# Antibody edits against a bacterial helix-turn-helix regulator

A phenylalanine, followed directly by two glutamates, marks this site on a bacterial helix-turn-helix transcriptional regulator. All structures and outcomes described here came from computation, and none was measured in the laboratory.

Target sequence: MIVANTKLLKTERVKRGLSKTDLAKKLGVNHSVIVRVEQAKGTSPRTAKAICDFFNLPFEELFTIVEQPSGR

Starting antibody Fv: VH: QVQLQQPGTELVNPGASLKMSCKTSGYTFTKYFVHWVKQTPGQGLEWIGAILPGFDIISYSQKFKGKATLTTDTSSSTAYMQLSSLTSEDSAVYYCARARRDAMDYWGQGTSVTVSS VL: QIVLTQSPSSLAVSVGEKVTLSCKSSQSLVSPSNGQNGLAWYQQKSGRSPKLLLHWASTRASGVPDRFTGSGSGTDFTLTISSVKAEDLAVYYCQQYGTSQRTFGGGTKLEIK

Here is the predicted structure of the unmutated complex.
Amino acid sequence: MIVANTKLLKTERVKRGLSKTDLAKKLGVNHSVIVRVEQAKGTSPRTAKAICDFFNLPFEELFTIVEQPSGR
Amino acid sequence: QVQLQQPGTELVNPGASLKMSCKTSGYTFTKYFVHWVKQTPGQGLEWIGAILPGFDIISYSQKFKGKATLTTDTSSSTAYMQLSSLTSEDSAVYYCARARRDAMDYWGQGTSVTVSS
Amino acid sequence: QIVLTQSPSSLAVSVGEKVTLSCKSSQSLVSPSNGQNGLAWYQQKSGRSPKLLLHWASTRASGVPDRFTGSGSGTDFTLTISSVKAEDLAVYYCQQYGTSQRTFGGGTKLEIK
């Protein structure tokens, strides 16, 4: 599961003067996608890559892979 | 006992494509990016791109977009790089290496590619 | 794209001498999440693959002798070998991982007299 480093993501968005809606427009995604990402919900590889490309930061800076054990 | 194993040499014709392998062992393949690096005497080390196995997270250097294609097979813990439309400028040593959040800590031995004229 | 400039391009020293190698970045390498510098040093001996010496500018990789030290921050970085040994004959590369586009310096060739 791909989870954002939410403190950093919020900081980078706010530094650029962007609302969540503004960022969603820049990325071509629904506003709810950004809301869920900033709530540490799992996200898709496509969304994670788009965010990393927009902020020009490595994947490992903005996101963490969280393992999901089977049957837990 | 982390290992990344690469074929030693490839001799290929101009205009052809080449798909080279990087067989990994000794660690959880899907937890680390596999990076690819080109080495030539005149240009030293050049980063080609990286792929996170099991996730479609792929990054390319701008120079190598359209030249290199990165894929993985998670069932065999193997990363692949395909080079298209080979020319003499593609003759080099190509390394694979793993990285998680920082530097490339384990490297393959490299594949020496010669594109004959 | 971040450009890394290494100097000198080559040098020759005697065993036991102190060596200082420079790597300068066109932009700051400070990580916004942890404040560390996304800069690594590699050693490459002839015919061999690169070997990681240092990461986060100053942290030695496992098994690397303590005669290898890294320093610097922001844009200016240094690799120091406190007392060179014959086995240190190699090319030394710096590499940045502060952006999505990783880049290498041009390398410094260290020769032993």
């Amino acid at each position: 599961m791909i989870v954002a480093n939410t403190k950093l993501l919020k900081t980078e968005r706010v530094k650029r003067g962007l609302s969540k809606t503004d960022l969603a427009k820049k990325l071509g995604v629904n506003h709810s996608v950004i809301v869920r990402v900033e709530q540490a919900k799992g996200t898709s590889p496509r969304t994670a890559k788009a965010i990393c490309d927009f902020f020009n930061l490595p994947f490992e800076e903005l996101f963490t892979i969280v393992e999901q054990p089977s049957g837990r | 006992q982390v290992q990344l194993q690469q074929p030693g040499t490839e001799l290929v014709n101009p205009g052809a494509s080449l798909k080279m392998s990087c067989k990994t062992s000794g660690y959880t393949f899907t937890k680390y990016f596999v990076h690819w690096v080109k080495q030539t005497p005149g240009q030293g080390l050049e980063w080609i791109g990286a792929i996170l196995p099991g996730f479609d997270i792929i990054s390319y250097s701008q120079k190598f977009k359209g030249k290199a294609t990165l894929t993985t097979d998670t069932s065999s813990s193997t990363a692949y790089m395909q080079l298209s439309s080979l020319t003499s400028e593609d003759s080099a040593v190509y390394y694979c290496a793993r990285a998680r959040r920082d530097a490339m800590d384990y490297w393959g031995q490299g594949t020496s590619v010669t594109v004959s004229s | 794209q971040i450009v890394l400039t290494q100097s000198p391009s080559s040098l020759a020293v005697s065993v036991g001498e102190k060596v200082t190698l420079s790597c300068k970045s066109s932009q700051s390498l400070v990580s916004p999440s942890n404040g560390q510098n996304g800069l690594a040093w590699y050693q490459q001996k002839s015919g061999r693959s690169p070997k990681l010496l240092l990461h986060w500018a100053s942290t030695r990789a496992s098994g690397v002798p303590d005669r290898f030290t890294g320093s610097g921050s922001g844009t200016d970085f240094t690799l120091t070998i406190s007392s060179v040994k014959a086995e240190d004959l190699a090319v030394y590369y710096c590499q940045q991982y502060g952006t999505s586009q990783r880049t290498f310096g041009g390398g410094t060739k260290l020769e032993i007299k």

Heavy- and light-chain residues carry the prefixes H: and L:, numbered sequentially along each chain; target residues have no prefix. At the start, target Phe59 lay against H:Phe33 and H:Ile57, Glu60 formed a salt bridge with L:Arg102, and Glu61 took hydrogen bonds from L:Ser31 and L:Ser33. Each mutant was made from, and compared with, the running best.

## The glutamate pair and its neighbours

The first mutant, H:R101P with L:P32N, ranked far worse and was dropped. H:Arg101 had rested against Glu60, and L:Pro32 against Leu8, Leu57 and Glu61. The mutant could not be placed reliably on the target. Moving a proline into one loop and out of another may have disturbed both.

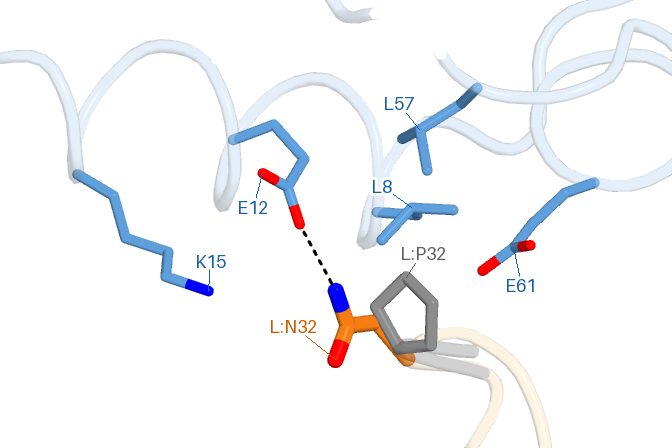
L:P32N near Leu8, Leu57 and Glu61, with the old side chain gray, the new one orange and target residues blue. Throughout, dashed lines are the polar contacts of just the one model drawn; the text goes by what most predictions agree on, which may be fewer bonds.

L:S31N with L:T99V also scored far below the starting design. L:Ser31 in CDR-L1 had hydrogen-bonded to Glu61, while L:Thr99 in CDR-L3 only grazed Asn56 and Pro58. Both hydroxyls were gone, and no dependable model of the complex emerged.

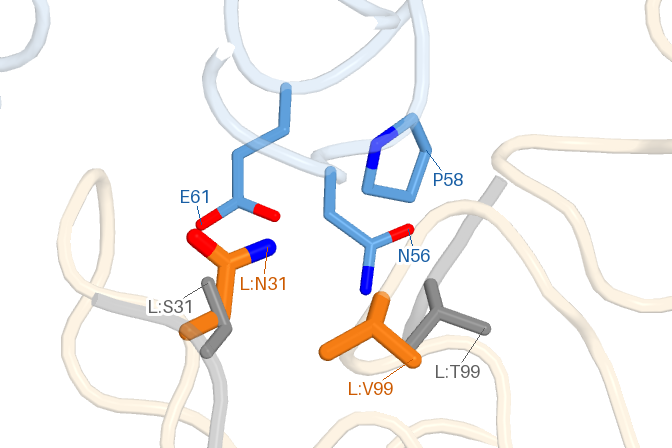
L:S31N and L:T99V with Asn56, Pro58 and Glu61.

Pairing L:S31N with L:T99P again ranked far worse, leaving the starting design in place. The binding geometry was once more uncertain. The shared asparagine was a suspect, but both mutants also changed L:99, so the cause stayed open.

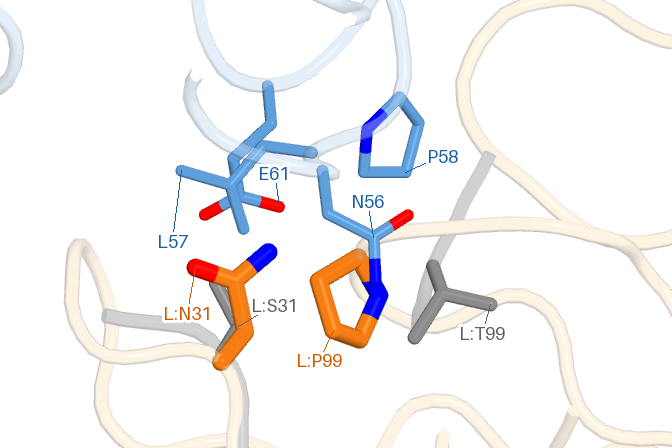
L:S31N and L:T99P, laid onto the earlier design's pose, with Asn56, Leu57, Pro58 and Glu61.

## Lys49 and the heavy-chain loops

With H:I58D and L:G98V, the modelled interface improved, and this mutant became the running best. In CDR-H2, an isoleucine that had hardly reached Lys49 became an aspartate forming a salt bridge with it. L:Val98 remained peripheral, while L:Arg102 gained contact with Pro58. The charge pair was a plausible contributor, though it was not tested alone.

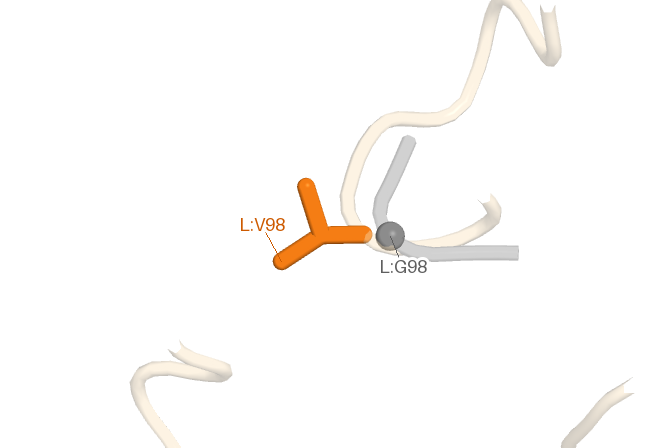
L:G98V, with no target residue close enough to be drawn.

H:F55N with H:D102L was predicted to stabilize the complex, and both edits were kept. H:Asn55 gave up the phenylalanine's packing against Ile65. In CDR-H3, however, an aspartate with no lasting contact became a leucine lying across Pro58, Glu60 and Glu61. Removing a negative charge near the glutamates may have helped, as may the added packing.

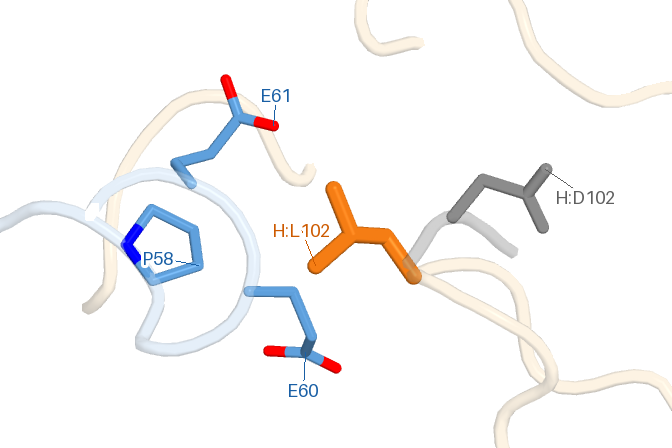
H:D102L with Pro58, Glu60 and Glu61.

H:D58T with L:S33N ranked about level, so the running best stood. Threonine lost the salt bridge to Lys49. L:Asn33 still hydrogen-bonded to Glu61, added a bond to Asn5 and leaned against Leu8. A loss and a gain may have cancelled, or neither may have mattered much.

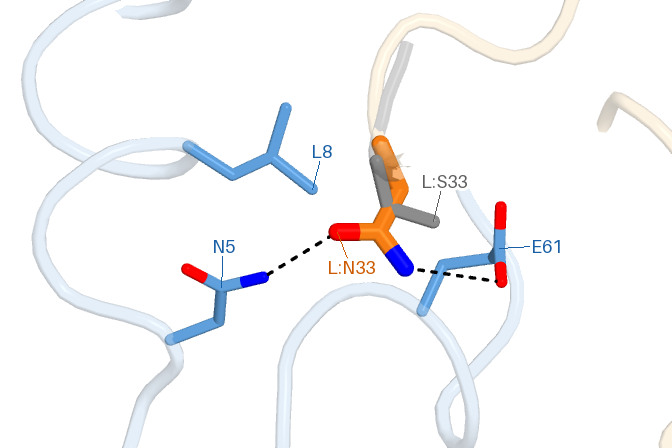
L:S33N with Asn5, Leu8 and Glu61.

H:L102G with L:P32V made no clear difference and was not adopted. Glycine surrendered the leucine's packing, valine covered Leu8 and Leu57 as proline had, and L:Ser33 gained a backbone hydrogen bond to Glu61. This suggested that losing the aspartate at H:102 had mattered more than gaining the leucine.

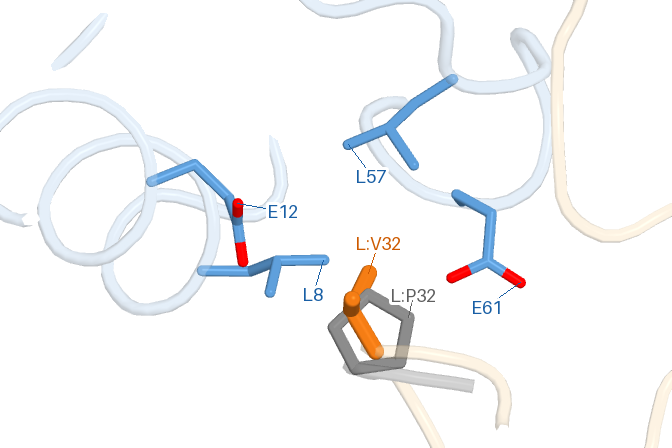
L:P32V with Leu8, Glu12, Leu57 and Glu61.

## Around Phe59

The modelled interface deteriorated sharply with H:I57P and H:S59D. Proline kept the isoleucine's contact with Phe59 but lost Pro45. The new aspartate sat close to Asp53, which serine had only brushed. Charge repulsion and a constrained CDR-H2 backbone were both plausible causes, and the pair was discarded.

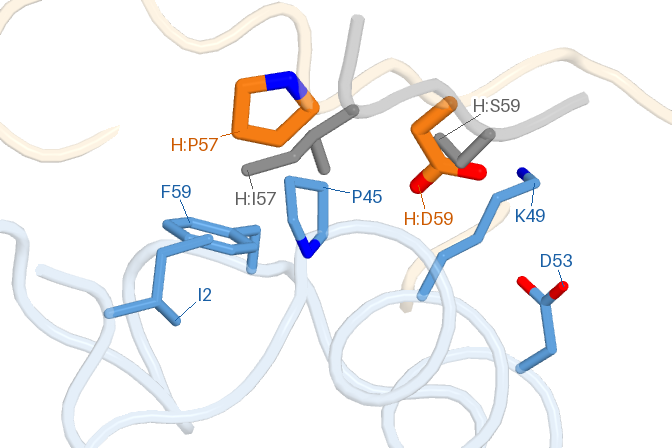
H:I57P and H:S59D with Ile2, Pro45, Lys49, Asp53 and Phe59.

H:F33G with L:Y97M scored below the running best. Glycine removed the CDR-H1 ring that had covered Phe59 and Glu60, whereas L:97 stayed marginal to Pro58. CDR-H2 picked up contacts, including H:Leu52 against Phe59, but L:Arg102 lost its salt bridge to Glu60 and L:Ser100 its packing with Leu57. The ring probably helped seat the surrounding interface.

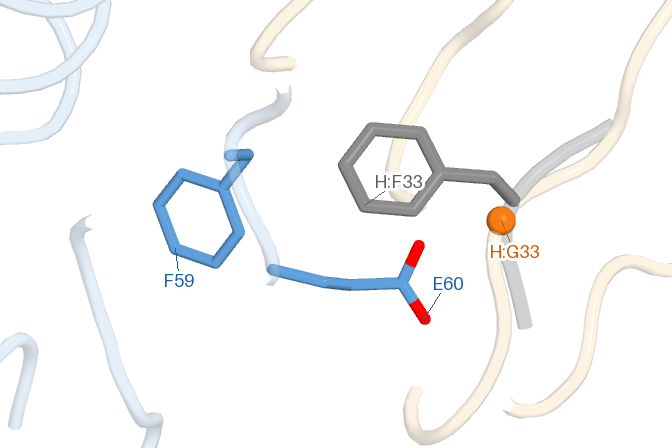
H:F33G with Phe59 and Glu60.

## CDR-L1 and Glu61

L:S33R with L:T99S ranked better and became the running best. Arginine replaced the serine's hydrogen bond to Glu61 with a salt bridge and lay along Leu8 and Glu61. L:Ser99 hydrogen-bonded to Asn56, where threonine had only packed, and L:Ser100 exchanged a backbone bond to Asn56 for a side-chain one. Both edits suited their polar partners, and either could have supplied the gain.

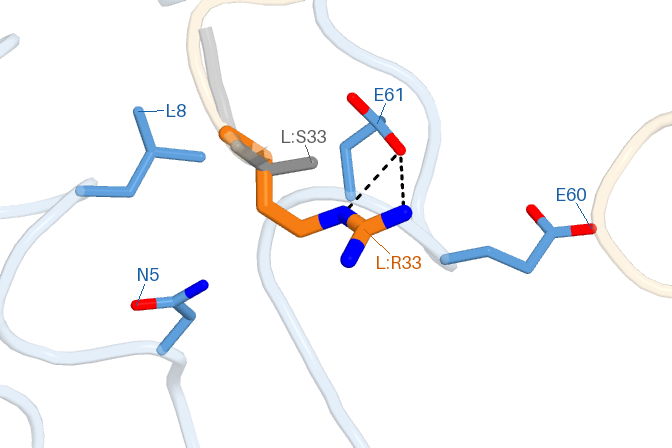
L:S33R with Asn5, Leu8, Glu60 and Glu61.

H:F33S with L:R33D scored far below that design, and no trustworthy placement was found. The edits removed the ring over Phe59 and Glu60 and put an acid where arginine had paired with Glu61. Lost packing and repulsion could each have contributed.

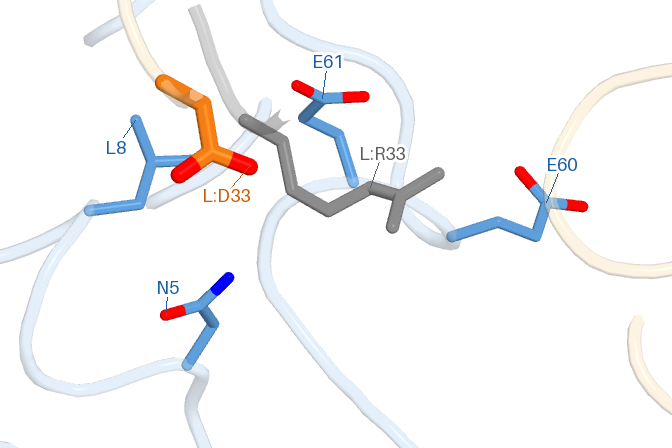
L:R33D with Asn5, Leu8, Glu60 and Glu61.

L:S31T with L:V98T left the ranking essentially unchanged and was set aside. L:Thr31 lost the hydrogen bond to Glu61, and the L:Arg33 salt bridge disappeared too. L:Thr98 skimmed Asn56, Leu57 and Pro58 as valine had. Those bonds to Glu61 therefore seemed dispensable, making a lost hydrogen bond an incomplete explanation for the L:S31N results.

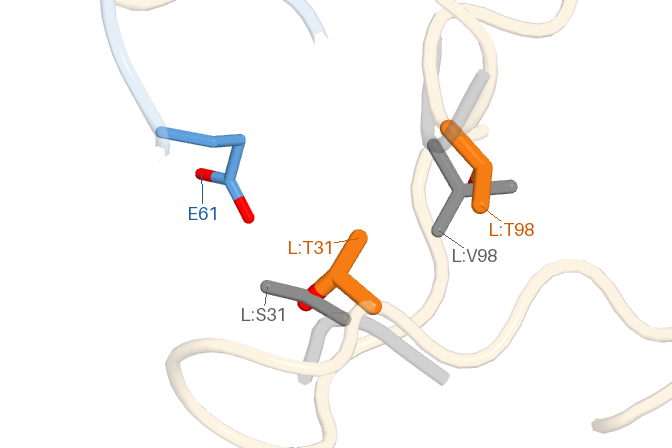
L:S31T and L:V98T with Glu61.

## The Ile2, Pro45 and Ile65 patch

The mutant carrying H:N55L and L:N34S scored above the running best and replaced it. Leucine settled against Ile2, Pro45 and Ile65, a nonpolar patch that asparagine had scarcely reached. L:34 made no persistent contact in either form. H:Asp58 added a backbone hydrogen bond to Lys49, while H:Ile57 lost Ile2 and L:Arg33 lost its salt bridge. Hydrophobic burial was the likeliest explanation, although an indirect effect of L:Ser34 remained possible.

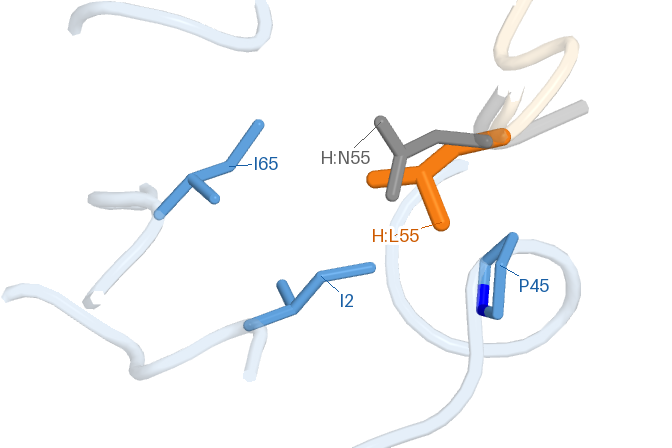
H:N55L with Ile2, Pro45 and Ile65.

## The Asn56 loop and flanking contacts

L:P32N with L:S100W was predicted to destabilize the complex. L:Asn32 traded packing against Leu8 and Leu57 for a hydrogen bond to Glu12. Tryptophan kept the backbone pairing with Asn56, spread from Cys52 to Phe59 and hydrogen-bonded to Asp53. L:Gln101 gained a backbone bond to Asn56, but the serine side-chain bonds from L:99 and L:100 were lost. Broader contact did not rescue the pair, which was dropped.

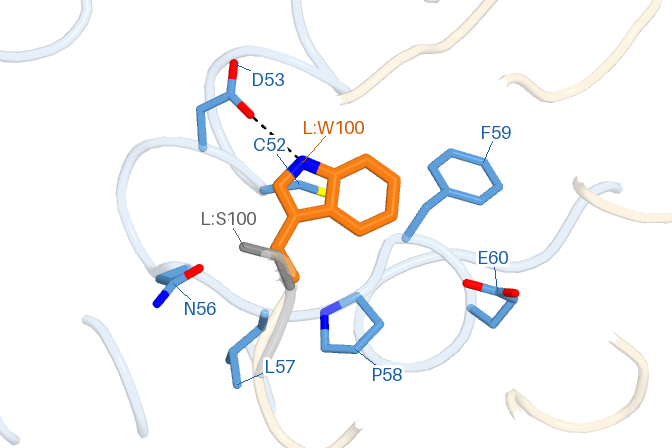
L:S100W with Cys52, Asp53 and Asn56 through Glu60.

L:P32M with L:V98Y scored on a par with the running best, which was retained. Methionine made only glancing contact with Leu8, Thr11, Glu12 and Lys15, and tyrosine stayed at the margin of Leu57 and Pro58. The proline's snug packing appeared not to be essential.

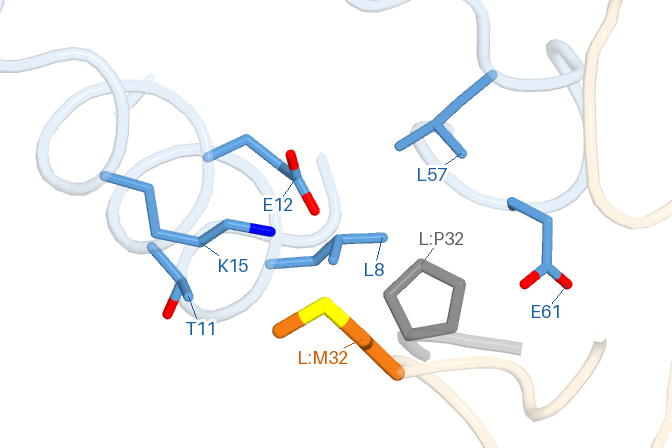
L:P32M with Leu8, Thr11, Glu12, Lys15, Leu57 and Glu61.

The modelled interface held steady with H:I57Y and L:S100L, and neither was carried forward. Tyrosine kept Phe59 and exchanged Pro45 for Lys49; H:Asp56 picked up Pro45, and H:Leu55 lost Ile65. L:Leu100 gave up the serine's side-chain hydrogen bond but preserved the backbone pairing with Asn56 and reached Asp53. Contacts seemed to be redistributed without net benefit.

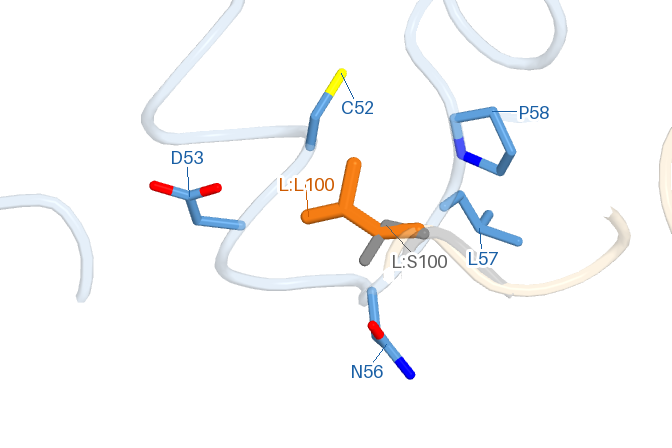
L:S100L with Cys52, Asp53, Asn56, Leu57 and Pro58.

H:D58L with H:S59A ranked about the same and was not kept. Leucine still lay against Lys49, without the salt bridge or backbone bond, and alanine lost the serine's faint contact there. H:Ile57 regained Ile2, while L:Ser100 lost a hydrogen bond to Asn56. As with H:D58T, the charge pair appeared replaceable.

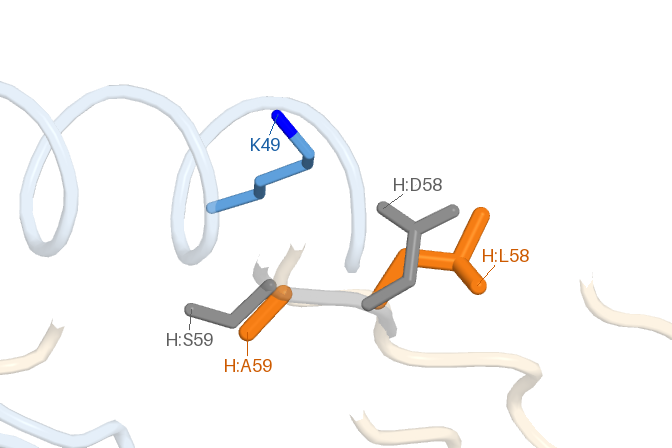
H:D58L and H:S59A with Lys49.

H:S59M with L:S100K ranked worse. Methionine reached Phe59, and lysine formed a salt bridge with Asp53 while keeping the backbone pairing with Asn56. L:Gln101 again bonded to Asn56 through the backbone, but L:Ser99 and L:100 lost their side-chain bonds to it. H:Asp58 also lost its backbone bond to Lys49, and L:Pro32 slipped off Leu57. The longer side chains may have displaced their neighbours.

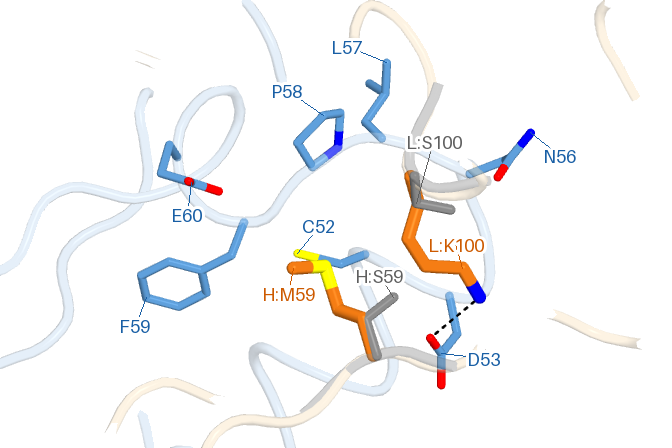
H:S59M and L:S100K with Cys52, Asp53 and Asn56 through Glu60.

## What the target wants

The best design overall was the mutant that introduced H:N55L and L:N34S. It ranked far better than the start, with a confidently predicted interface, and differed from it by H:F55L, H:I58D, H:D102L, L:S33R, L:N34S, L:G98V and L:T99S.

Final design: VH: QVQLQQPGTELVNPGASLKMSCKTSGYTFTKYFVHWVKQTPGQGLEWIGAILPGLDIDSYSQKFKGKATLTTDTSSSTAYMQLSSLTSEDSAVYYCARARRLAMDYWGQGTSVTVSS VL: QIVLTQSPSSLAVSVGEKVTLSCKSSQSLVSPRSGQNGLAWYQQKSGRSPKLLLHWASTRASGVPDRFTGSGSGTDFTLTISSVKAEDLAVYYCQQYVSSQRTFGGGTKLEIK

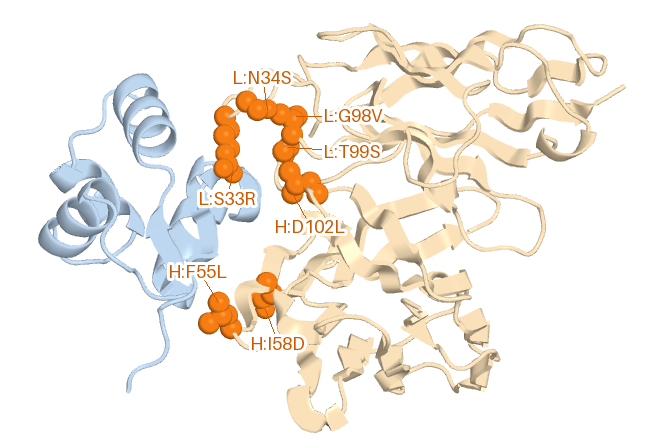
The final complex, with the target pale blue, the binder pale orange and side chains differing from the start as orange spheres.

The predictions favored nonpolar cover for Phe59 and the neighbouring patch: an aromatic ring at H:33, isoleucine or tyrosine at H:57, and leucine at H:55 against Ile2, Pro45 and Ile65. Around Glu60 and Glu61 they favored positive or neutral side chains. L:Arg102 paired with Glu60, and H:Leu102 lay across both glutamates. L:Arg33 ended up against Glu61 and hydrogen-bonded to the Glu60 backbone, without a salt bridge.

At Asn56, the models favored a small hydrogen-bonding serine at L:99 and backbone pairing from L:100, where serine or leucine served. Aspartate at H:58 complemented Lys49 but was replaceable, and L:32 tolerated proline, valine or methionine near Leu8.

Since edits came in pairs, the cautions are inferences. The predictions disfavored mutants that shrank H:Phe33, placed acids near Asp53 or Glu61, introduced proline at H:57, H:101 or L:99, put asparagine at L:31 or L:32, or put tryptophan or lysine at L:100.